How do you hold on to a surface that is greasy and charged at the same time? That is the problem posed by our site on hepatocyte nuclear factor 1-beta. One of its helices displays a phenylalanine and a leucine among lysines, arginines and acidic residues. Covering hydrocarbon is generally favorable, but taking water away from a charge has a cost unless the binder supplies a partner.

Here is the target: GSSGSSGRNRFKWGPASQQILYQAYDRQKNPSKEEREALVEECNRAECLQRGVSPSKAHGLGSNLVTEVRVYNWFANRRKEEAFRQKLAMDAYSSNSGPSSG

And here is our starting design, a three-helix minibinder of 81 residues: SIYETAEMLKEIMKDDNDDVLDAYIRLRPLLKKHYIRVLKRYRELKRSGKASEEEIREIEEKLRKLKYMIRMLNKKIEERQ

Here is the predicted structure of the unmutated complex.
């Protein structure tokens, strides 16, 4: 059957939002709900400015509207990625120490 | 251990949300870099002849596991694009 593009129409983080989130992550890896809600407002404002839309009309972003759940998941995924990266580095370090002192 | 690392990747890959694709793309080069590092050490140990058979077997299993994880990430990236 004919498949429209709606099956592939998903939320995607814009560059401005990602910069905001990375900076926030450097300060706090597990923000409170209040902190996440502030990030939602900040991200939506940045996305609105990119589009020339009033920040007070953020739901005009449609499917790209940043929500508290999206921010929550971003931080959770970032923490999982960092933990995986640290585990992989520890595994590499243990392997290197086996055959020589360096 | 490599087994714990593989379990963590499986848990990350259980998430069926749209935000994980960027994580897959970022994790793939890390796994490839580690695979190359382990492969270089494996070749050194084989050439030197100083490693026990158990040490060699452990490295070979680690290489198989890392290759498997890389293939899983490749598949997920292709599925989501």
């Amino acid at each position: 059957g004919s498949s429209g593009s709606s099956g592939r129409n998903r939320f995607k983080w814009g560059p401005a939002s990602q910069q905001i989130l990375y900076q926030a992550y450097d300060r706090q890896k597990n923000p409170s709900k209040e902190e996440r809600e502030a990030l939602v407002e900040e991200c939506n404002r940045a996305e609105c400015l990119q589009r020339g839309v009033s920040p007070s009309k953020a739901h005009g972003l449609g499917s790209n509207l940043v929500t508290e759940v999206r921010v929550y998941n971003w931080f959770a995924n970032r923490r999982k990625e960092e933990a995986f990266r640290q585990k992989l580095a520890m595994d590499a370090y243990s392997s290197n120490s086996g055959p020589s002192s360096g | 251990s490599i087994y714990e690392t593989a379990e963590m990747l499986k848990e990350i890959m259980k998430d069926d949300n749209d935000d994980v694709l960027d994580a897959y793309i970022r994790l793939r080069p890390l796994l490839k870099k580690h695979y190359i590092r382990v492969l270089k050490r494996y070749r050194e140990l084989k050439r030197s002849g100083k490693a026990s058979e158990e040490e060699i077997r452990e490295i070979e299993e680690k290489l198989r596991k890392l290759k498997y994880m890389i293939r899983m990430l490749n598949k997920k990236i292709e599925e989501r694009q």

All the structures and binding effects that follow come from computer modelling, with nothing measured at the bench. We compare each mutant with the current lead, which at first is the starting design.

We begin with L9H, R26Q and E79D, which together are predicted to diminish binding sharply. In the starting binder, L9 rests against the target's F84, R26 forms a salt bridge with target E81 while lying near the like charge of target R78, and E79 has no stable partner. The mutant cannot be placed reliably on the target. Losing both hydrophobic packing and a salt bridge is a plausible cause, but we cannot divide the blame.

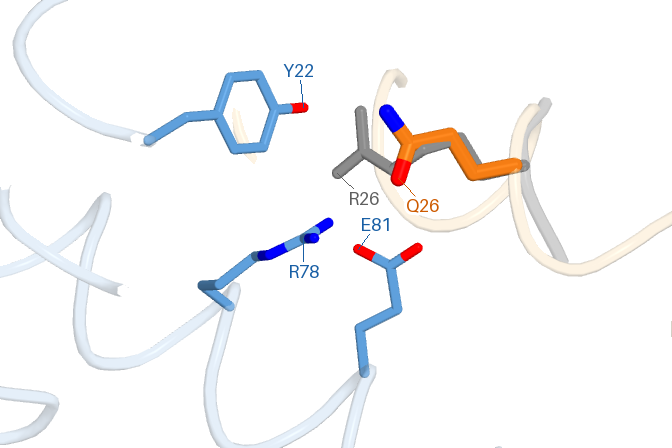
R26Q, with the mutant laid onto the earlier pose, showing the old side chain in gray, the new one in orange, and target Y22, R78 and E81 in blue. Dashes in these pictures mark polar contacts in a single prediction; some don't hold up in repeat predictions, and the text doesn't count them.

D15P, in the loop after the binder's first helix, leaves predicted binding about the same. The aspartate pairs with target K80, whereas proline makes no lasting contact. Nearby, binder D18 and D19 gain packing against target F11 and W13, so the salt bridge may be either dispensable or compensated. We keep the aspartate.

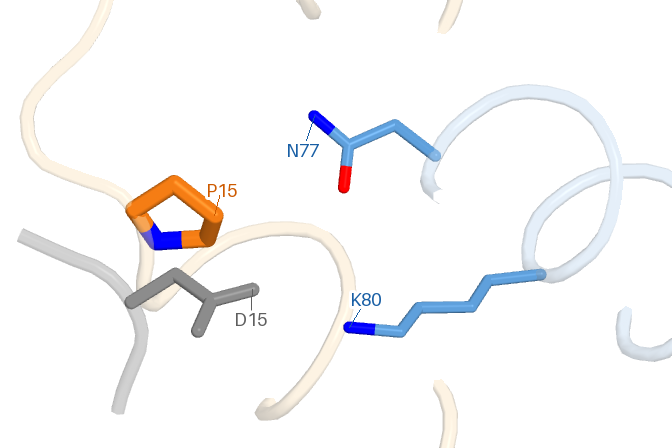
D15P beside target N77 and K80.

With D18Q and L45Y, predicted binding again hardly moves, and neither is kept. The binder's loop residue D18 has a salt bridge to target R10, while glutamine only grazes target R10 and F11. Position 45, in the second helix, has no steady partner either way. This loop charge also seems to be optional here.

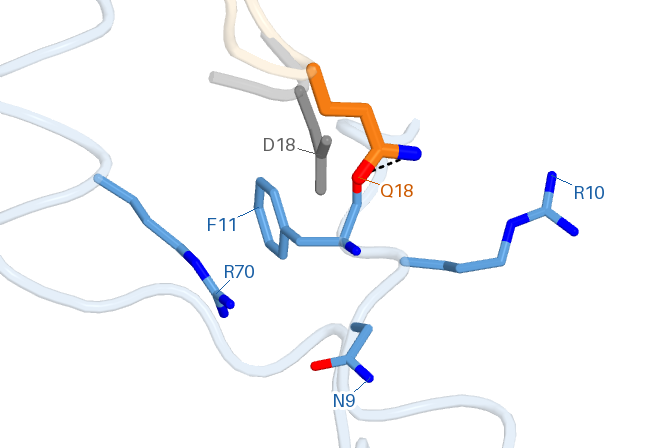
D18Q with target N9, R10, F11 and R70.

Now take S1Y, H34D and R41T. This mutant is predicted to diminish binding greatly. Originally, binder S1 brushes the target, H34 lies against target L88 and A92 and hydrogen bonds to D91, and binder R41 reaches target S95. No dependable pose emerges afterward. An aspartate facing target D91 could be repelled, although that change is not tested alone.

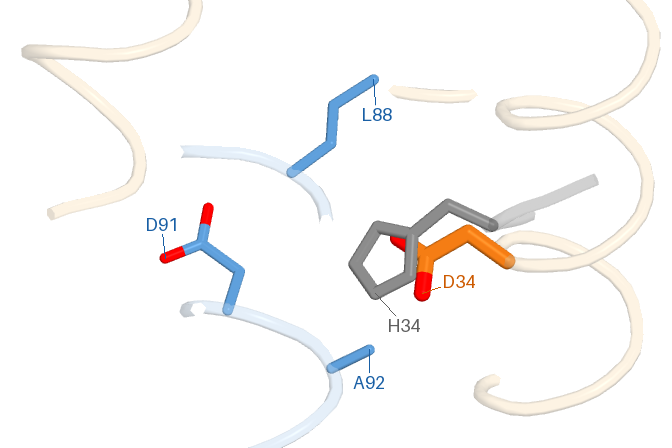
H34D and the target's L88, D91 and A92.

Combining L27I, L30M and R41T, all in the second helix, makes little difference to predicted binding. Binder residue 27 keeps target F84 but lets go of E81, and methionine at 30 covers target R85 as leucine did. Residue 41 trades its hydrogen bond to target S95 for one to N96. We keep none of these, but they suggest that R41T alone does not account for the previous loss.

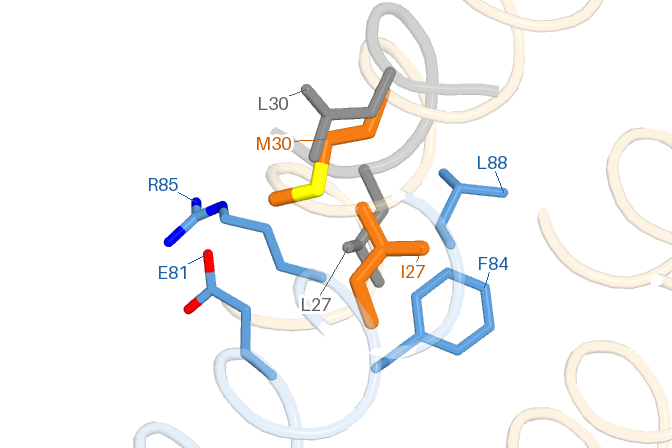
L27I and L30M opposite target E81, F84, R85 and L88.

L30W with R41S is likewise predicted to be neutral, so the starting design remains the current lead. The tryptophan spans target R85 and L88, where leucine covered R85, while serine gives up the arginine's hydrogen bond to target S95. There appears to be room for bulk at position 30, with no net reward in this pairing.

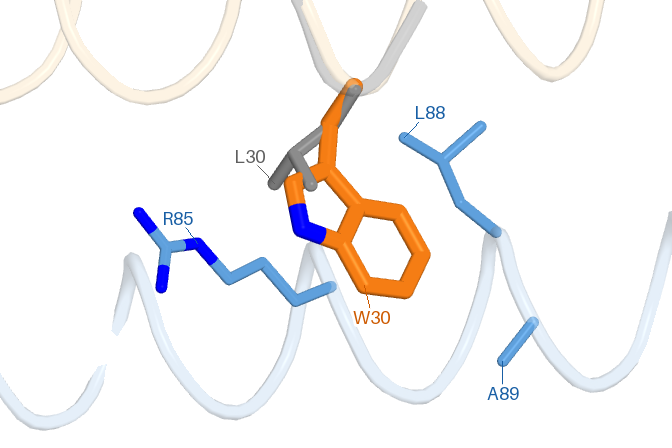
L30W near target R85, L88 and A89.

Next come L31I and H34Y, which are predicted to boost binding. Isoleucine at 31 keeps target F84 and releases L88. Tyrosine at 34 loses the histidine's hydrogen bond to target D91 but lies across L88, A89 and A92. Target D91 now hydrogen bonds to binder T5 and the backbone of S1 and I2, though its salt bridge to binder K62 goes. The larger ring may cover this end of the helix better, but the credit belongs to the pair, and both enter the current lead.

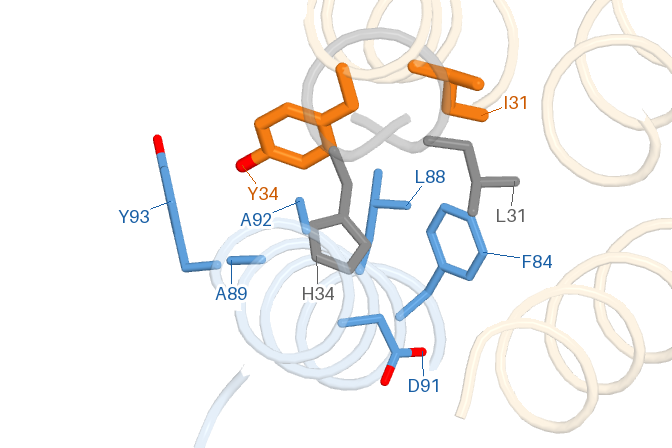
H34Y and L31I with target F84, L88, A89, D91, A92 and Y93.

On that background, E4Y and R26K are predicted to diminish binding. Binder E4, in the first helix, has a salt bridge to target K87, and binder R26 has one to target E81. Neither replacement holds a steady contact. Lysine preserves the charge, so perhaps arginine's reach and geometry matter, though the loss at position 4 could equally be responsible.

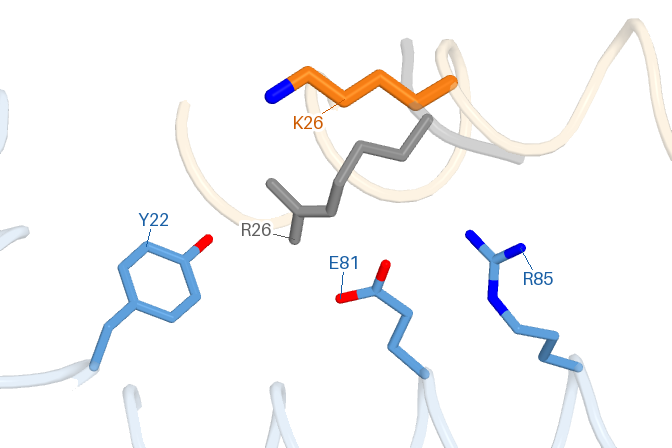
R26K alongside target Y22, E81 and R85.

For the mutant carrying T5V, N17T and D18E, the prediction is a boost in binding. Valine at 5 sits against target F84, K87 and L88 just as threonine did, without the hydrogen bond to D91. A purely nonpolar side chain may suit those neighbors. In the binder's loop, residue 17 remains marginal, while the longer glutamate at 18 turns glancing contact into packing against target F11 and K12. Binder Y34 also gains a hydrogen bond to the backbone of target D91. All three changes go forward together.

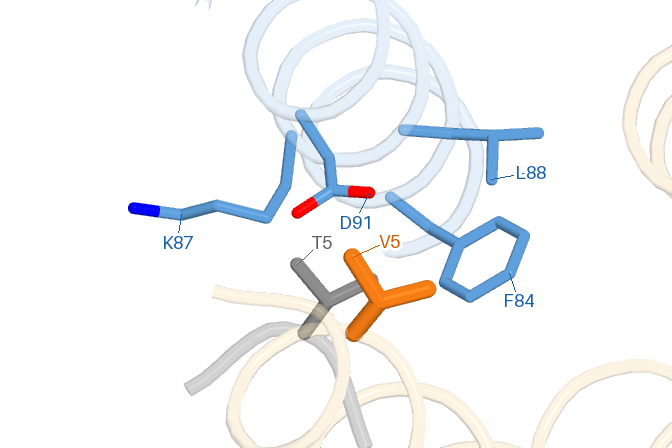
T5V among target F84, K87, L88 and D91.

What about L9N with E18Q? Binding is predicted to diminish steeply. Asparagine at 9 loses the leucine's contact with target F84, glutamine at 18 shifts to target R10 and the backbone of F11, and the binder adopts a different pose. Once again a polar residue at 9 accompanies a large loss, which suggests that this position needs hydrocarbon, although neither case isolates it.

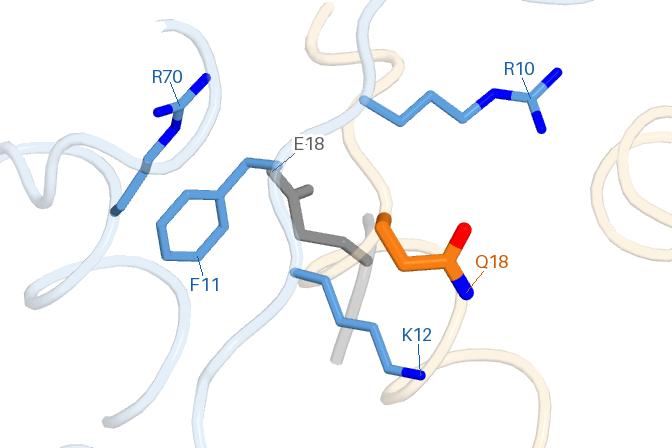
E18Q with target R10, F11, K12 and R70.

A23L, a single change in the second helix, is predicted to boost binding. Alanine scarcely reaches target E81, but leucine settles against N77, K80 and E81. Why would a greasy residue suit such polar neighbors? Lysine and glutamate have hydrocarbon stems, and leucine probably fills the space beside them. Binder D19 also gains a salt bridge to target R70 and a hydrogen bond to N73, while binder E18 leaves target F11 and K12. The leucine joins the current lead.

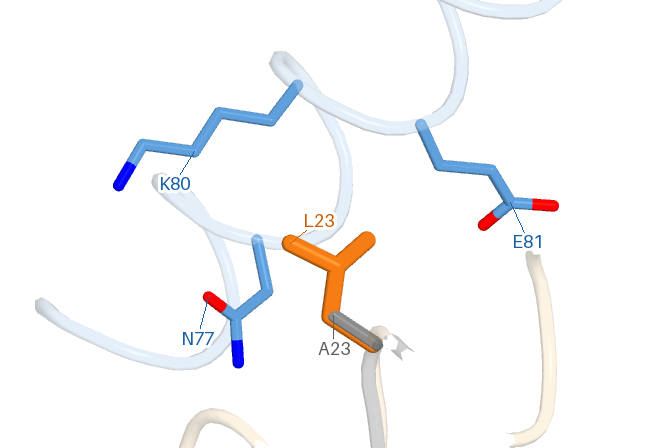
A23L against target N77, K80 and E81, with the earlier binder laid onto the mutant's pose.

Then we have V20S and R80H, for which the model predicts a boost in binding. Binder residue 20 only skims target N77 before and after. Binder residue 80, at the end of the third helix, keeps its backbone hydrogen bond to target R10, and binder R26 loses a hydrogen bond to target Y22. These contacts do not explain the gain. Both changes are carried forward.

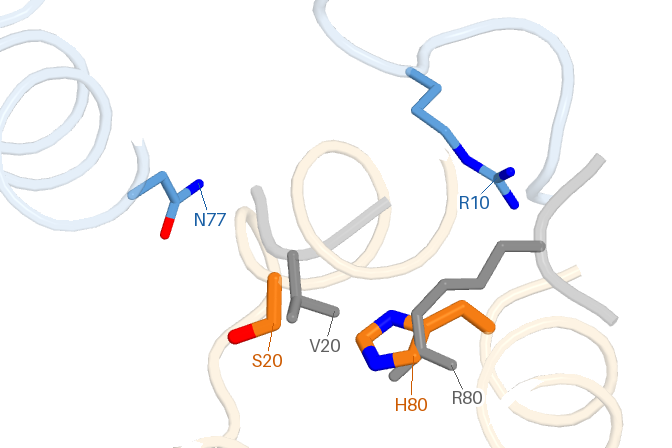
R80H and V20S with target R10 and N77.

Pairing L23F with Y34M is predicted to diminish binding by a wide margin. Phenylalanine at 23 retains the leucine's partners and adds target F84. Methionine at 34 holds only target L88, whereas the tyrosine both packs against and hydrogen bonds to D91 and A92. The salt bridge from binder D15 to target K80 also disappears. Losing the tyrosine is the more visible explanation, but a rigid ring at 23 might also disturb the fit.

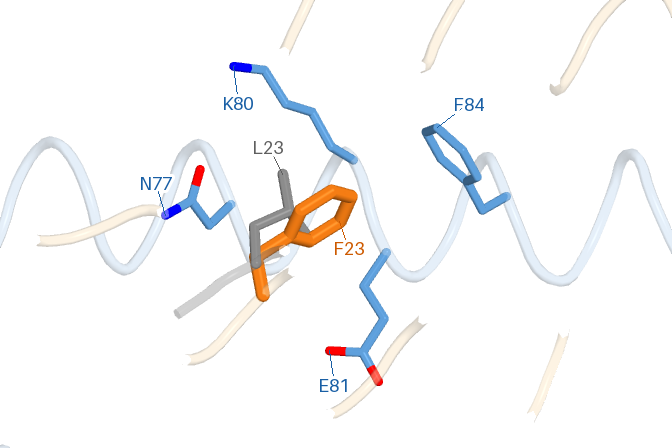
L23F beside target N77, K80, E81 and F84.

I31A on its own is predicted to leave binding essentially unchanged. Alanine gives up the isoleucine's contact with target F84 and just brushes L88. Binder L30 now reaches F84, which may make up the difference. The current lead keeps its isoleucine.

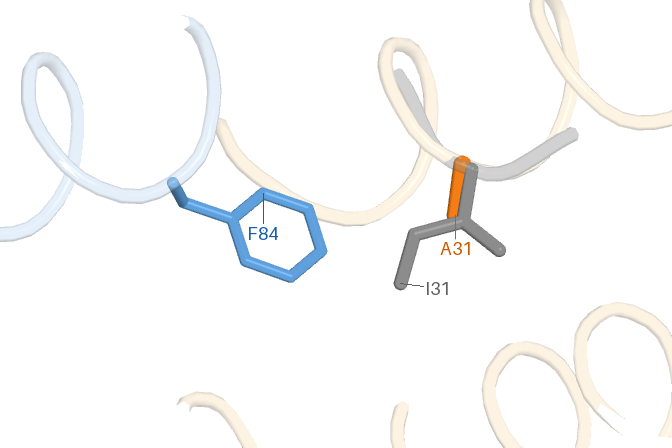
I31A next to target F84.

When we make L9A and L27A together, binding is predicted to diminish. Both alanines still touch target F84, although residue 27 loses target E81, and binder I12 and D15 lose their hold on target K80. A methyl group buries much less of an aromatic ring than leucine can, so merely touching F84 is probably not enough.

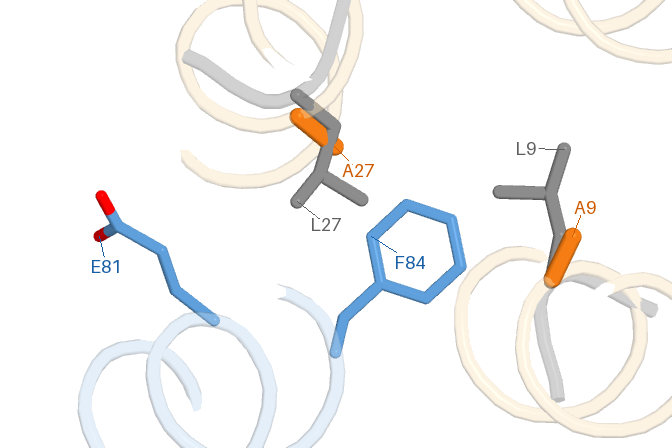
L27A and L9A with target E81 and F84.

M8F, I12V and D15E have no appreciable effect on predicted binding and are not kept. In the first helix, phenylalanine at 8 covers target A83, F84 and K87 as methionine did, and valine at 12 still meets target K80. Glutamate at 15 preserves the salt bridge to that lysine. Each replacement seems to do its predecessor's job.

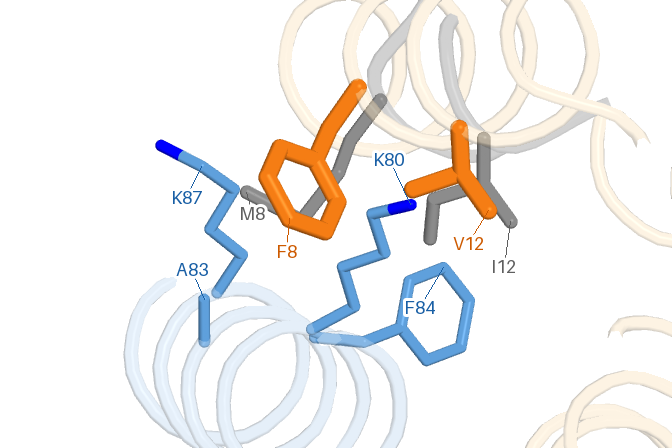
M8F and I12V facing target K80, A83, F84 and K87.

E78R reverses a charge in the binder's third helix, and predicted binding stays level. Neither side chain engages the target in a sustained way, which probably explains the indifference. The current lead stands.

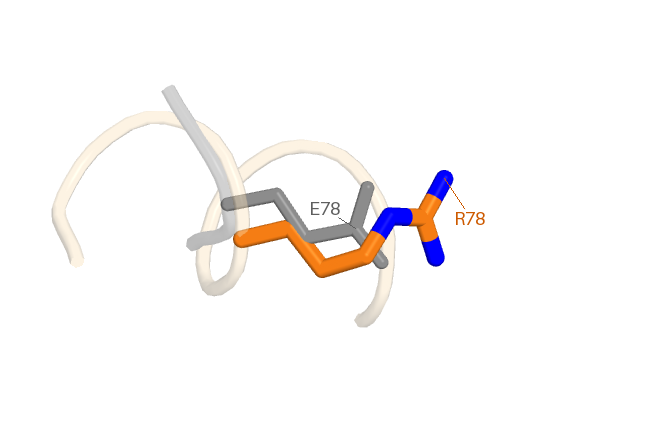
E78R, with no target residue close enough to draw.

E11R, I12V and I31A together also come out about even in predicted binding, and we leave them behind. Binder residue 11 has no stable partner with either charge. Valine at 12 hardly reaches target K80, alanine at 31 hardly reaches target F84, and binder D15 loses its salt bridge. Neighbors may compensate, as binder M8 picks up target K80, and binder L30 and M69 pick up target F84.

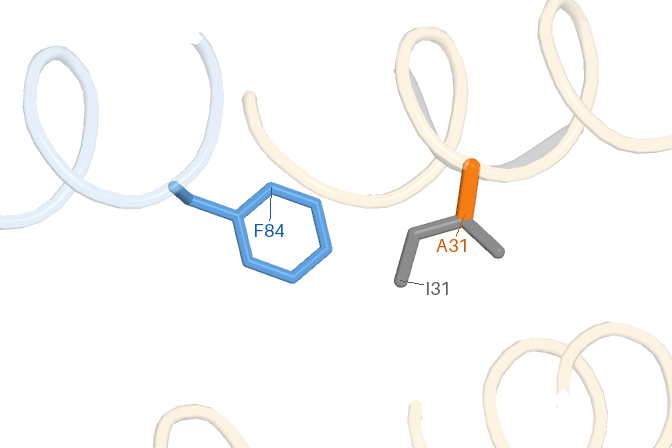
I31A and the target's F84.

The best design overall therefore carries T5V, N17T, D18E, V20S, A23L, L31I, H34Y and R80H. It is predicted to bind far better than the starting design, and its interface is modelled with confidence.

Here is its sequence: SIYEVAEMLKEIMKDDTEDSLDLYIRLRPLIKKYYIRVLKRYRELKRSGKASEEEIREIEEKLRKLKYMIRMLNKKIEEHQ

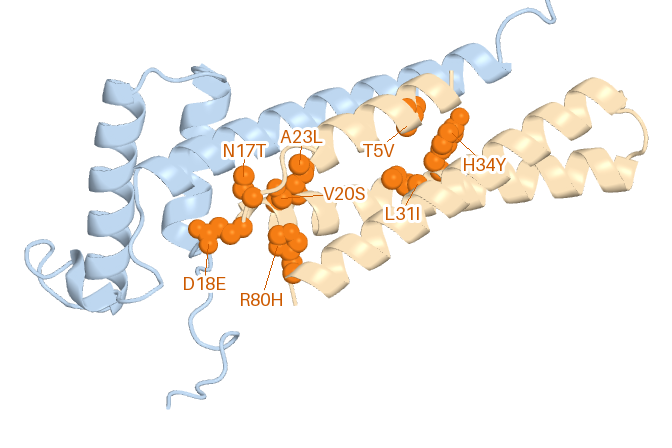
The whole final complex, with the target in pale blue, the binder in pale orange, and side chains that differ from the start as orange spheres.

So what does this target want? The predictions favor a nonpolar cover over target F84 and its neighbors, supplied by binder V5, M8, L9, L27 and I31. On one side, they favor leucine at binder position 23, against target N77, K80 and E81, the only gain traced to a single change. On the other, they favor tyrosine at 34, which combines packing and hydrogen bonding around target L88, D91 and A92.

Around that core, the modelled binder matches charges, with E18 and D19 at target R70, R26 at target E81, and K62 at target D91, while the bridge from binder D15 to target K80 looks expendable. Binder positions 8, 12, 30 and 31 tolerate the other nonpolar side chains tried. What the predictions disfavor, always in mutants with several changes, is making position 9 polar, shrinking 9 and 27 together, giving up the salt bridges at 4 and 26 together, placing an acid at 34, or pairing methionine there with phenylalanine at 23.